The target was a Roadblock/LAMTOR2 domain-containing protein from Alveolata, or possibly one domain of it. Its site spanned several strands and the helices and loops beside them.

Target sequence: MAGAQTSEVDAVLKGFLTDYPTIIGFVVINADGIPTKWHESMPYERAVIYAALMSDFIAHCKKSLRGLLTGPAESELANVRLRTKEGTEIICVTQTEYTLVVIQNCTGKPWVQDEEAAGAAGGGEAGA

Starting binder, a 92-residue miniprotein: SKEDKKLLKKVRKASKKYRKELLKAVKKAKKAPGSEVSKIRAMLDIAKVNIDNSDGFPLYDDADLLIENYTKAGYSVNILAKPDGKILIDIQ

Modelled complex:
């Protein structure tokens, strides 16, 4: 089977998914904003949408940080974490010429520290 | 209040741990060899820090200033403050 070990990158990404079963998607984006690797369950069209939107969003984040903080070194973006109301978390890493987008399933469950968990199981949330 | 001080202390401690781990992974990523696989592995290491701290806390202690700047740029920003001290930023 020609695709079993087509690249070392594919092996690394597969190992990552094995180690972190909560990850439901990923996209590797090159310096030009083009997806080069993506999760097998993700249609190419979806990977392109992630690449375009996340690259643009990261660029705006970097610009905003330079406006908030003094000096480029102090305002360098380390990563971005976005959490949807449905409990999906999008983690964006941009520490090389590549951008890595990772999508984690953090569905519906109350937060750690267990007050949120008790609220979700028995009623409303305690705080805001 | 006593409960609020306890929560703030936990958040600060977890924030310091997360930032330390993140900075270490970022420094390694900047030194990654030129090969594609080495760079992707380094970025996955950064992602792992975030996954391992997914129930953690915001990257910055001063989220209000960040929100103000995104709002000025025309984004709609929503923040969910959690009792465990986590802050979620929802940008539309």
């Amino acid at each position: 089977m020609a695709g079993a070990q087509t690249s070392e990158v594919d092996a690394v990404l597969k190992g990552f998914l094995t180690d972190y079963p909560t990850i439901i998607g990923f996209v590797v984006i090159n310096a030009d904003g083009i997806p080069t690797k993506w999760h097998e369950s993700m249609p190419y069209e979806r990977a392109v949408i992630y690449a375009a939107l996340m690259s643009d969003f990261i660029a705006h984040c970097k610009k905003s940080l330079r406006g908030l903080l003094t000096g480029p070194a102090e305002s360098e973006l380390a990563n971005v974490r976005l959490r949807t109301k449905e409990g999906t978390e999008i983690i964006c890493v941009t520490q090389t010429e590549y951008t890595l987008v990772v999508i984690q399933n953090c569905t519906g469950k109350p937060w750690v520290q267990d007050e949120e968990a008790a609220g979700a199981a028995g009623g409303g949330e305690a705080g805001a | 209040s006593k409960e609020d001080k306890k929560l703030l202390k936990k958040v600060r401690k977890a924030s310091k741990k997360y930032r330390k781990e993140l900075l270490k992974a970022v420094k390694k990523a900047k030194k990654a060899p030129g090969s594609e696989v080495s760079k992707i592995r380094a970025m996955l290491d950064i992602a792992k820090v975030n996954i391992d701290n997914s129930d953690g806390f915001p990257l910055y202690d001063d989220a209000d200033l960040l929100i103000e700047n995104y709002t000025k740029a025309g984004y709609s920003v929503n923040i969910l403050a959690k009792p465990d001290g986590k802050i979620l930023i929802d940008i539309q």

Every structure and binding outcome described here was computed, not measured. The binder's second helix initially made most of the contacts, covering target residues such as Val9, Phe16, Val93 and Leu100. Each variant carried substitutions in the best binder so far, the incumbent.

The predicted verdict on Asn50 to Leu, in that helix, was essentially unchanged binding. Asparagine had rested on target Ile91. In a shifted pose, leucine also touched target Asn79 and made a backbone hydrogen bond to Arg81, but the starting design remained the incumbent.

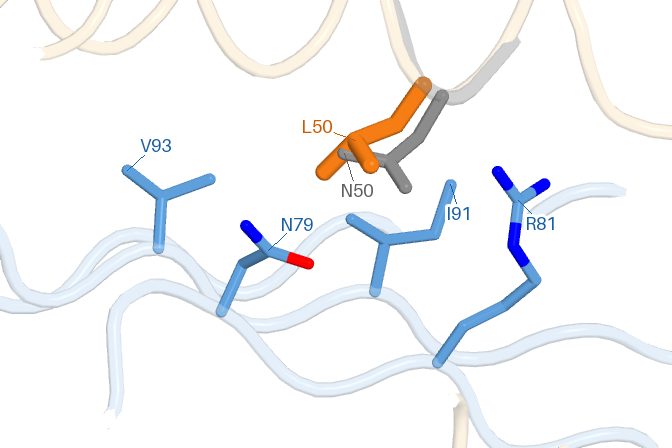
Asn50 to Leu near target Asn79, Arg81 and Ile91, with the old side chain gray, the new one orange and target residues blue. Here and below, any dashes link polar atoms that lie close in one sampled model; the discussion ignores those that don't recur across predictions.

With Asn50 to Leu and Leu88 to Phe together, the binder was expected to bind about as strongly as before. The pose shifted, and Leu50 lay against target Asn79, Arg81 and Ile91. Position 88, in the third strand, made no lasting target contact with either side chain.

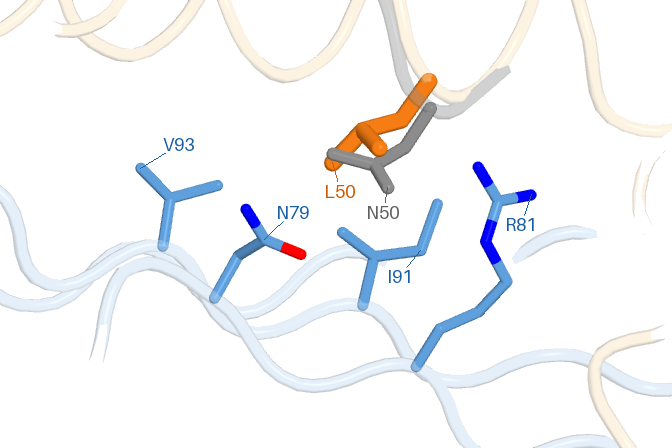
Asn50 to Leu beside target Asn79, Arg81, Ile91 and Val93.

Ile51 to Tyr with Tyr60 to Phe produced looser predicted binding than the incumbent, and no reliable pose. Ile51 had nestled among target Phe16, Tyr20, Ile23 and Gln104, whereas loop residue 60 had no stable contact. Crowding by the larger tyrosine was a plausible but unisolated cause.

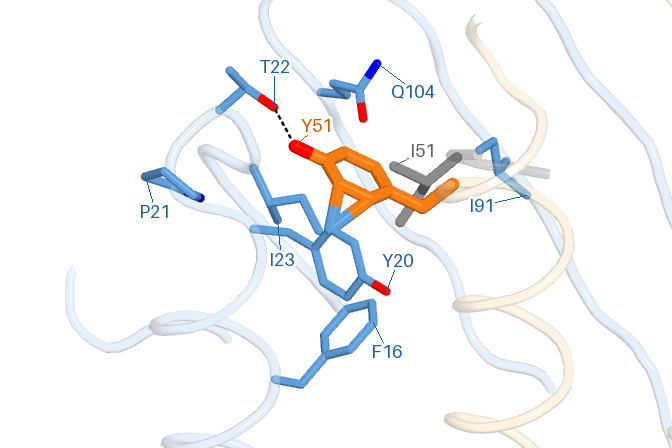
Ile51 to Tyr among target Phe16, Tyr20, Ile23 and Gln104.

Under Ile46 to Trp and Asn50 to Glu, computed affinity went down, and the binder could not be placed with confidence. Ile46 had lain on target Val93 and Gln95, and Asn50 on Ile91. Either extra bulk or a new charge could have disturbed this face of the helix.

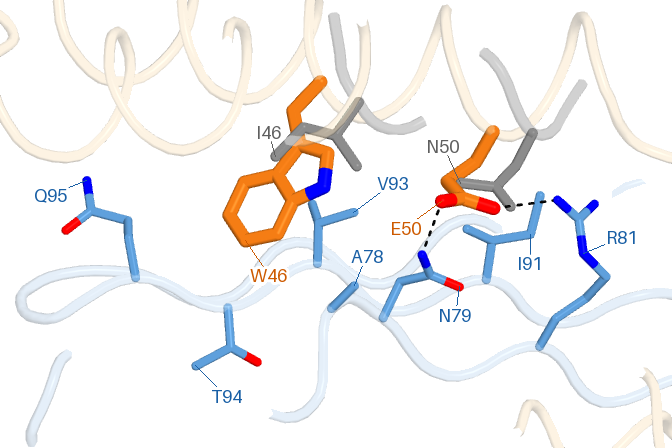
Ile46 to Trp and Asn50 to Glu near target Arg81, Ile91, Val93 and Gln95.

The Glu68 to Phe variant was predicted to be a far stronger binder and became the incumbent. Glutamate, in the first strand, had found no steady partner, but phenylalanine settled among target Cys61, Leu65, Leu77 and Val80. The pose shifted, pairing the backbones of binder Leu65 and target Arg83 while breaking the salt bridge from binder Lys30 to target Glu76. Burying the ring in a nonpolar pocket probably helped secure the strand.

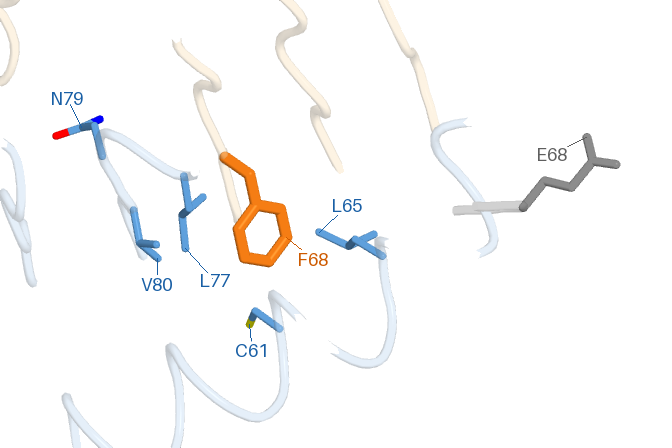
Glu68 to Phe among target Cys61, Leu65, Leu77 and Val80, with the old binder laid onto the new pose.

For Glu36 to Trp with Asn50 to Leu, the computed verdict was improved binding, and both were carried forward. Glutamate had touched only target Tyr98, while the broad indole also reached Val9 and Lys37. Leu50 exchanged a hydrogen bond to target Asn79 for packing. Its earlier neutrality pointed toward tryptophan, but the pose had since changed, so credit remained uncertain.

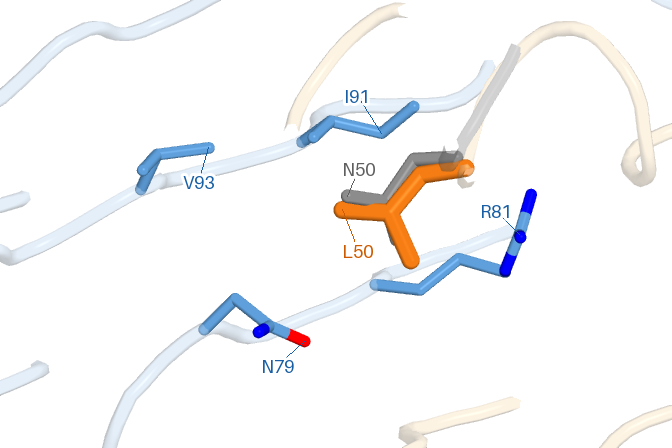
Asn50 to Leu against target Asn79, Arg81 and Ile91.

Given Leu65 to Ile and Phe68 to Lys, the binder was expected to bind much less strongly, and it had no dependable pose. Binder Leu65 had paired with target Arg83, and Phe68 had filled the pocket. Lysine's charge probably suited that cavity poorly, although the isoleucine may have contributed.

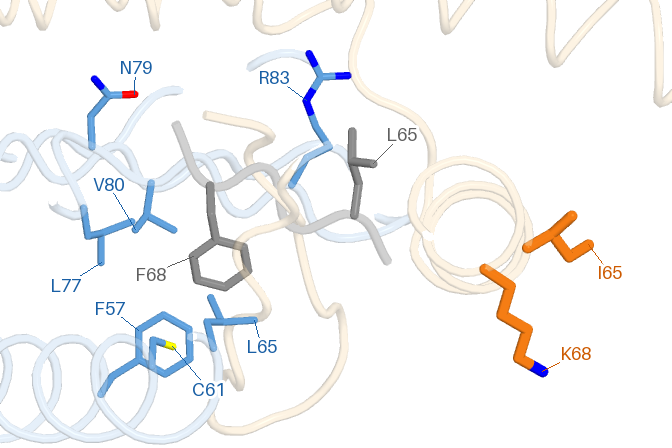
Phe68 to Lys and Leu65 to Ile near target Phe57, Leu77, Val80 and Arg83, with the variant laid onto the earlier pose.

Asn53 to Glu with Ile67 to Leu gave looser modelled binding than the incumbent. Glutamate formed a salt bridge with target Arg81, which asparagine had only grazed. Leu67 kept the backbone bond to that arginine but lost isoleucine's packing, and binder Tyr18 lost its hydrogen bond there. The new ion pair apparently did not repay the losses.

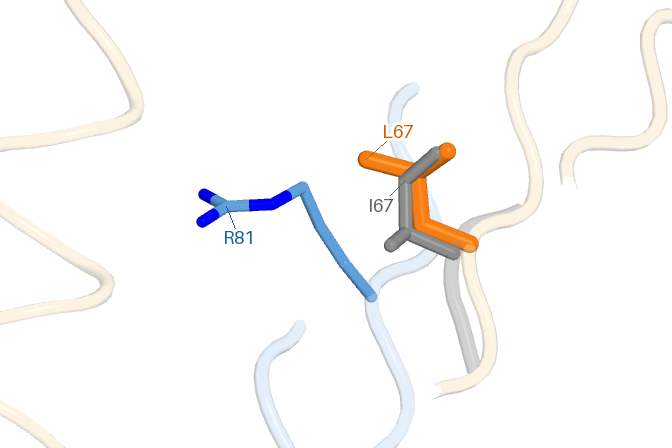
Ile67 to Leu beside target Arg81.

Under Asn69 to Ser, predicted affinity held about steady, and the incumbent stayed. Asparagine had hydrogen-bonded to target Asn79 and paired with the backbone there and at Ala78. Serine merely brushed target Leu77 and Asn79, so the contacts did not explain the tolerance.

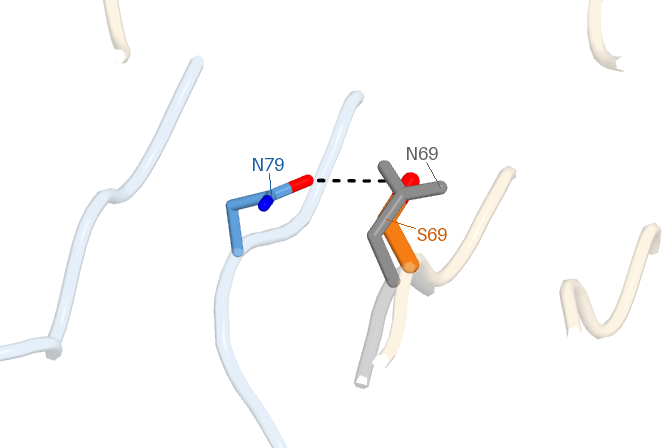
Asn69 to Ser beside target Asn79.

The Phe68 to Glu variant was computed to be a far weaker binder, with no trustworthy pose. This lone reversion removed the ring from target Phe57, Cys61, Leu65, Leu77 and Val80. A carboxylate, costly to strip of water, was presumably a poor substitute there.

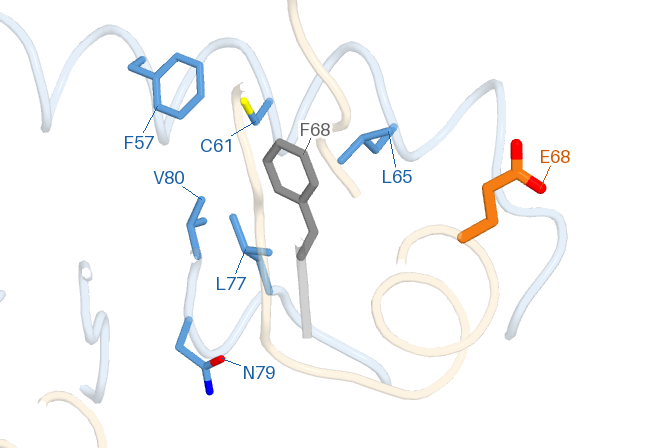
Phe68 to Glu near target Phe57, Cys61, Leu65, Leu77 and Val80, with the variant laid onto the earlier pose.

The predicted verdict on Met43 to Leu with Phe68 to Glu was greatly worsened binding. In a shifted pose, leucine kept methionine's contacts with target Val93, Tyr98 and Leu100 and added Gln95, Thr96 and Thr99. Glu68 made no lasting contact, and the wider helix packing evidently could not replace the ring.

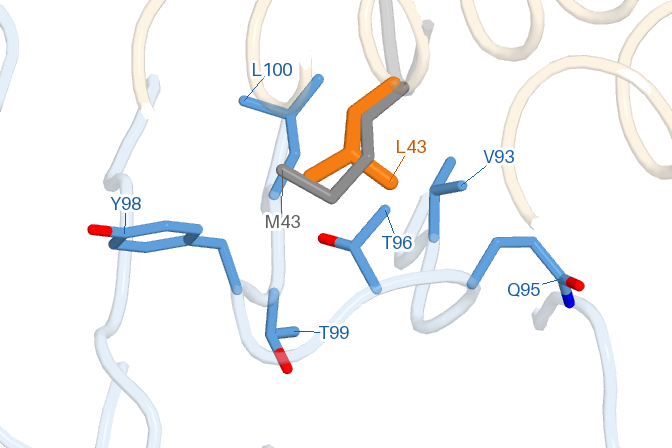
Met43 to Leu among target Val93, Gln95, Tyr98 and Leu100.

With Trp36 to Phe, Leu50 to Glu and Ser54 to Tyr, the binder was expected to bind less strongly. Phe36 retained tryptophan's partners, and Glu50 formed a salt bridge with target Arg81. Tyr54 packed against target Arg83, Glu89 and Cys106 but gave up serine's hydrogen bonds to Arg81, Glu89 and Gln104. Losing that compact network may have mattered, though no substitution was isolated.

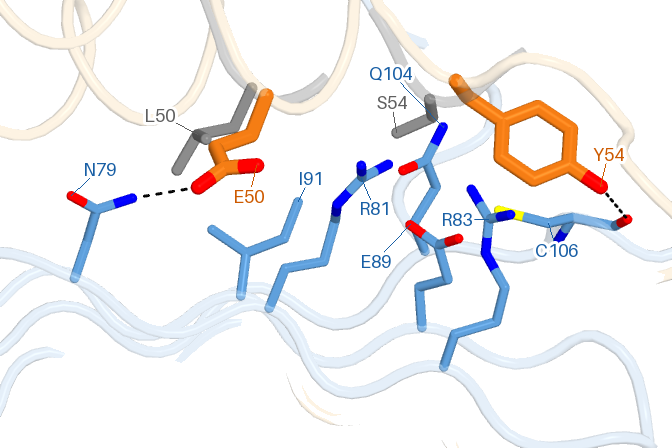
Ser54 to Tyr and Leu50 to Glu near target Arg81, Arg83, Glu89 and Gln104.

Tyr70 to Phe with Ala73 to Gly produced tighter predicted binding, making a new incumbent. The ring stayed on target Leu65, Glu76 and Leu77 and traded Leu69 for Ser75, while binder Tyr75 took up target Leu69. Loop position 73 had no steady contact before or after. Shedding a hydroxyl near leucines or freeing the loop could each have helped.

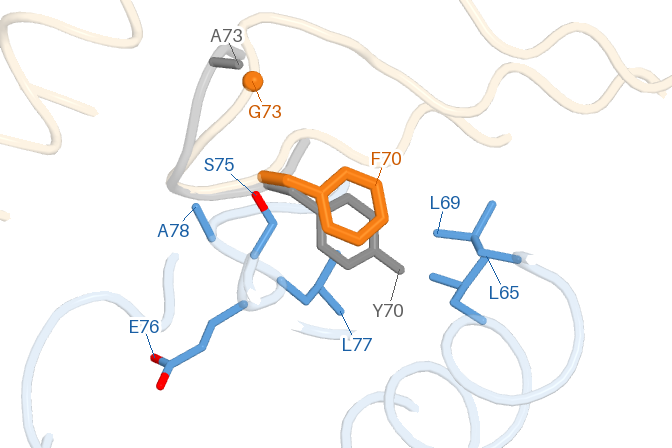
Tyr70 to Phe and Ala73 to Gly near target Leu65, Leu69, Glu76 and Leu77.

Under Ile40 to Val, Asp52 to Asn and Asn69 to Ala, computed affinity barely moved, and none was kept. Position 40 switched from target Val28 to Val9 and Leu13, and Asn52 preserved the hydrogen bond to target Tyr20. Ala69 lost the bonds to target Ala78 and Asn79, again suggesting that this asparagine was dispensable.

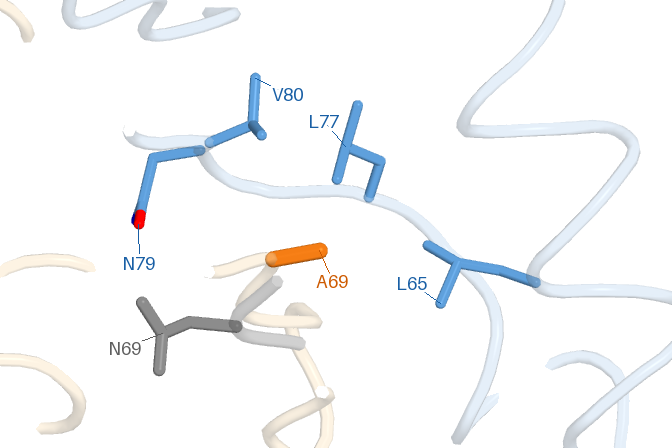
Asn69 to Ala near target Leu65, Leu77, Asn79 and Val80, with the old binder laid onto the new pose.

The Leu44 to Met variant was predicted to bind much like the incumbent, which stayed. Methionine kept target Phe16 and exchanged Leu13 for Val12, consistent with a patch that accepted either nonpolar side chain.

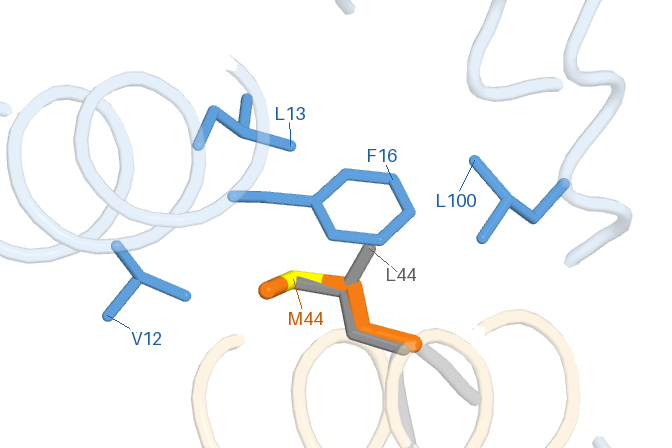
Leu44 to Met against target Val12, Leu13, Phe16 and Leu100.

For Ser54 to Ala, Phe68 to Arg and Asn69 to Arg, the modelled verdict was far worse binding, with no credible pose. The variant removed the hydroxyl that had bonded to target Arg81, Glu89 and Gln104 and put positive charges at the pocket and beside target Asn79. Blame could not be divided, but the result matched the other charged replacements of Phe68.

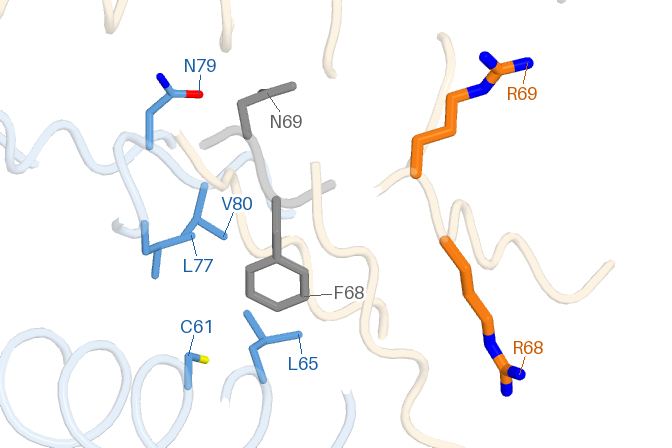
Phe68 to Arg and Asn69 to Arg near target Leu65, Leu77, Asn79 and Val80, with the variant laid onto the earlier pose.

Given Pro58 to Asp, Ala63 to Val and Ala81 to Lys, the binder was expected to bind more strongly, and all were kept. Loop residue Asp58 formed a salt bridge with target Arg83, which proline had scarcely touched. Position 63 still only skimmed target Lys85, and binder position 81 had no stable contact. Binder Leu65 lost its backbone pairing with target Arg83, so the ion pair was only one possible cause.

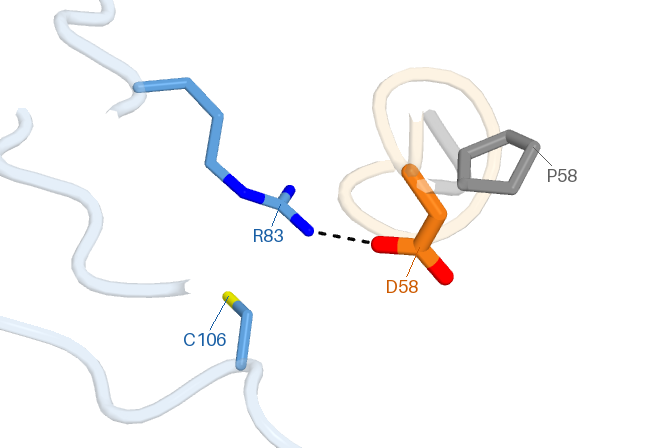
Pro58 to Asp beside target Arg83 and Cys106.

That variant was the best overall, with a confidently modelled interface and far stronger predicted binding than the start. Its first strand had slipped by about one residue: binder Leu66 now paired with target Arg83, Phe68 with Arg81, and Phe70 with Ala78 and Asn79. Binder Ile67 touched target Phe57, and Asn69 lay on target Leu65 and Leu77, leaving the ring's place in the pocket uncertain.

Final sequence: SKEDKKLLKKVRKASKKYRKELLKAVKKAKKAPGSWVSKIRAMLDIAKVLIDNSDGFDLYDDVDLLIFNFTKGGYSVNILKKPDGKILIDIQ

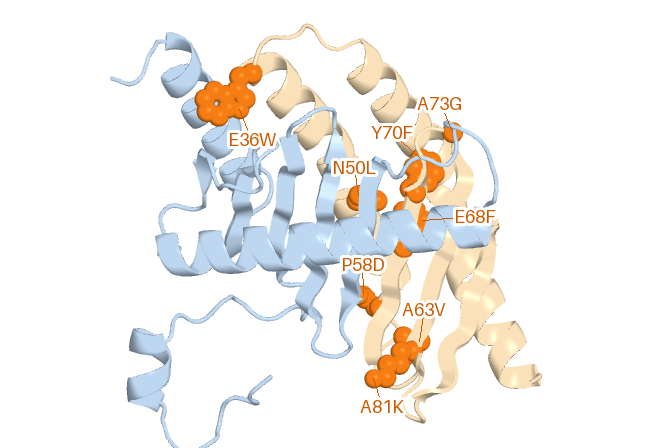
The whole final complex, with the target pale blue, the binder pale orange and side chains that differ from the start as orange spheres.

Overall, the predictions favored a nonpolar helix face joined to a strand that paired with the target's backbone between Ala78 and Lys85. Binder positions 40, 43, 44, 46, 50 and 51 carried aliphatic or methionine side chains over the surface that included target Val9, Phe16, Ile91, Val93 and Leu100, with an aromatic at binder position 36 against target Tyr98. The clearest preference was for phenylalanine at binder position 68, where every charged replacement accompanied a large predicted loss.

With less certainty, the predictions favored phenylalanine at binder position 70, a small hydrogen-bonding residue at 54 and an acid at 58, facing target Arg83. Variants with bulky aromatics at binder positions 46, 51 or 54, or glutamate at 50 or 53 near target Arg81, were disfavored, although each of these substitutions was tested only in combination.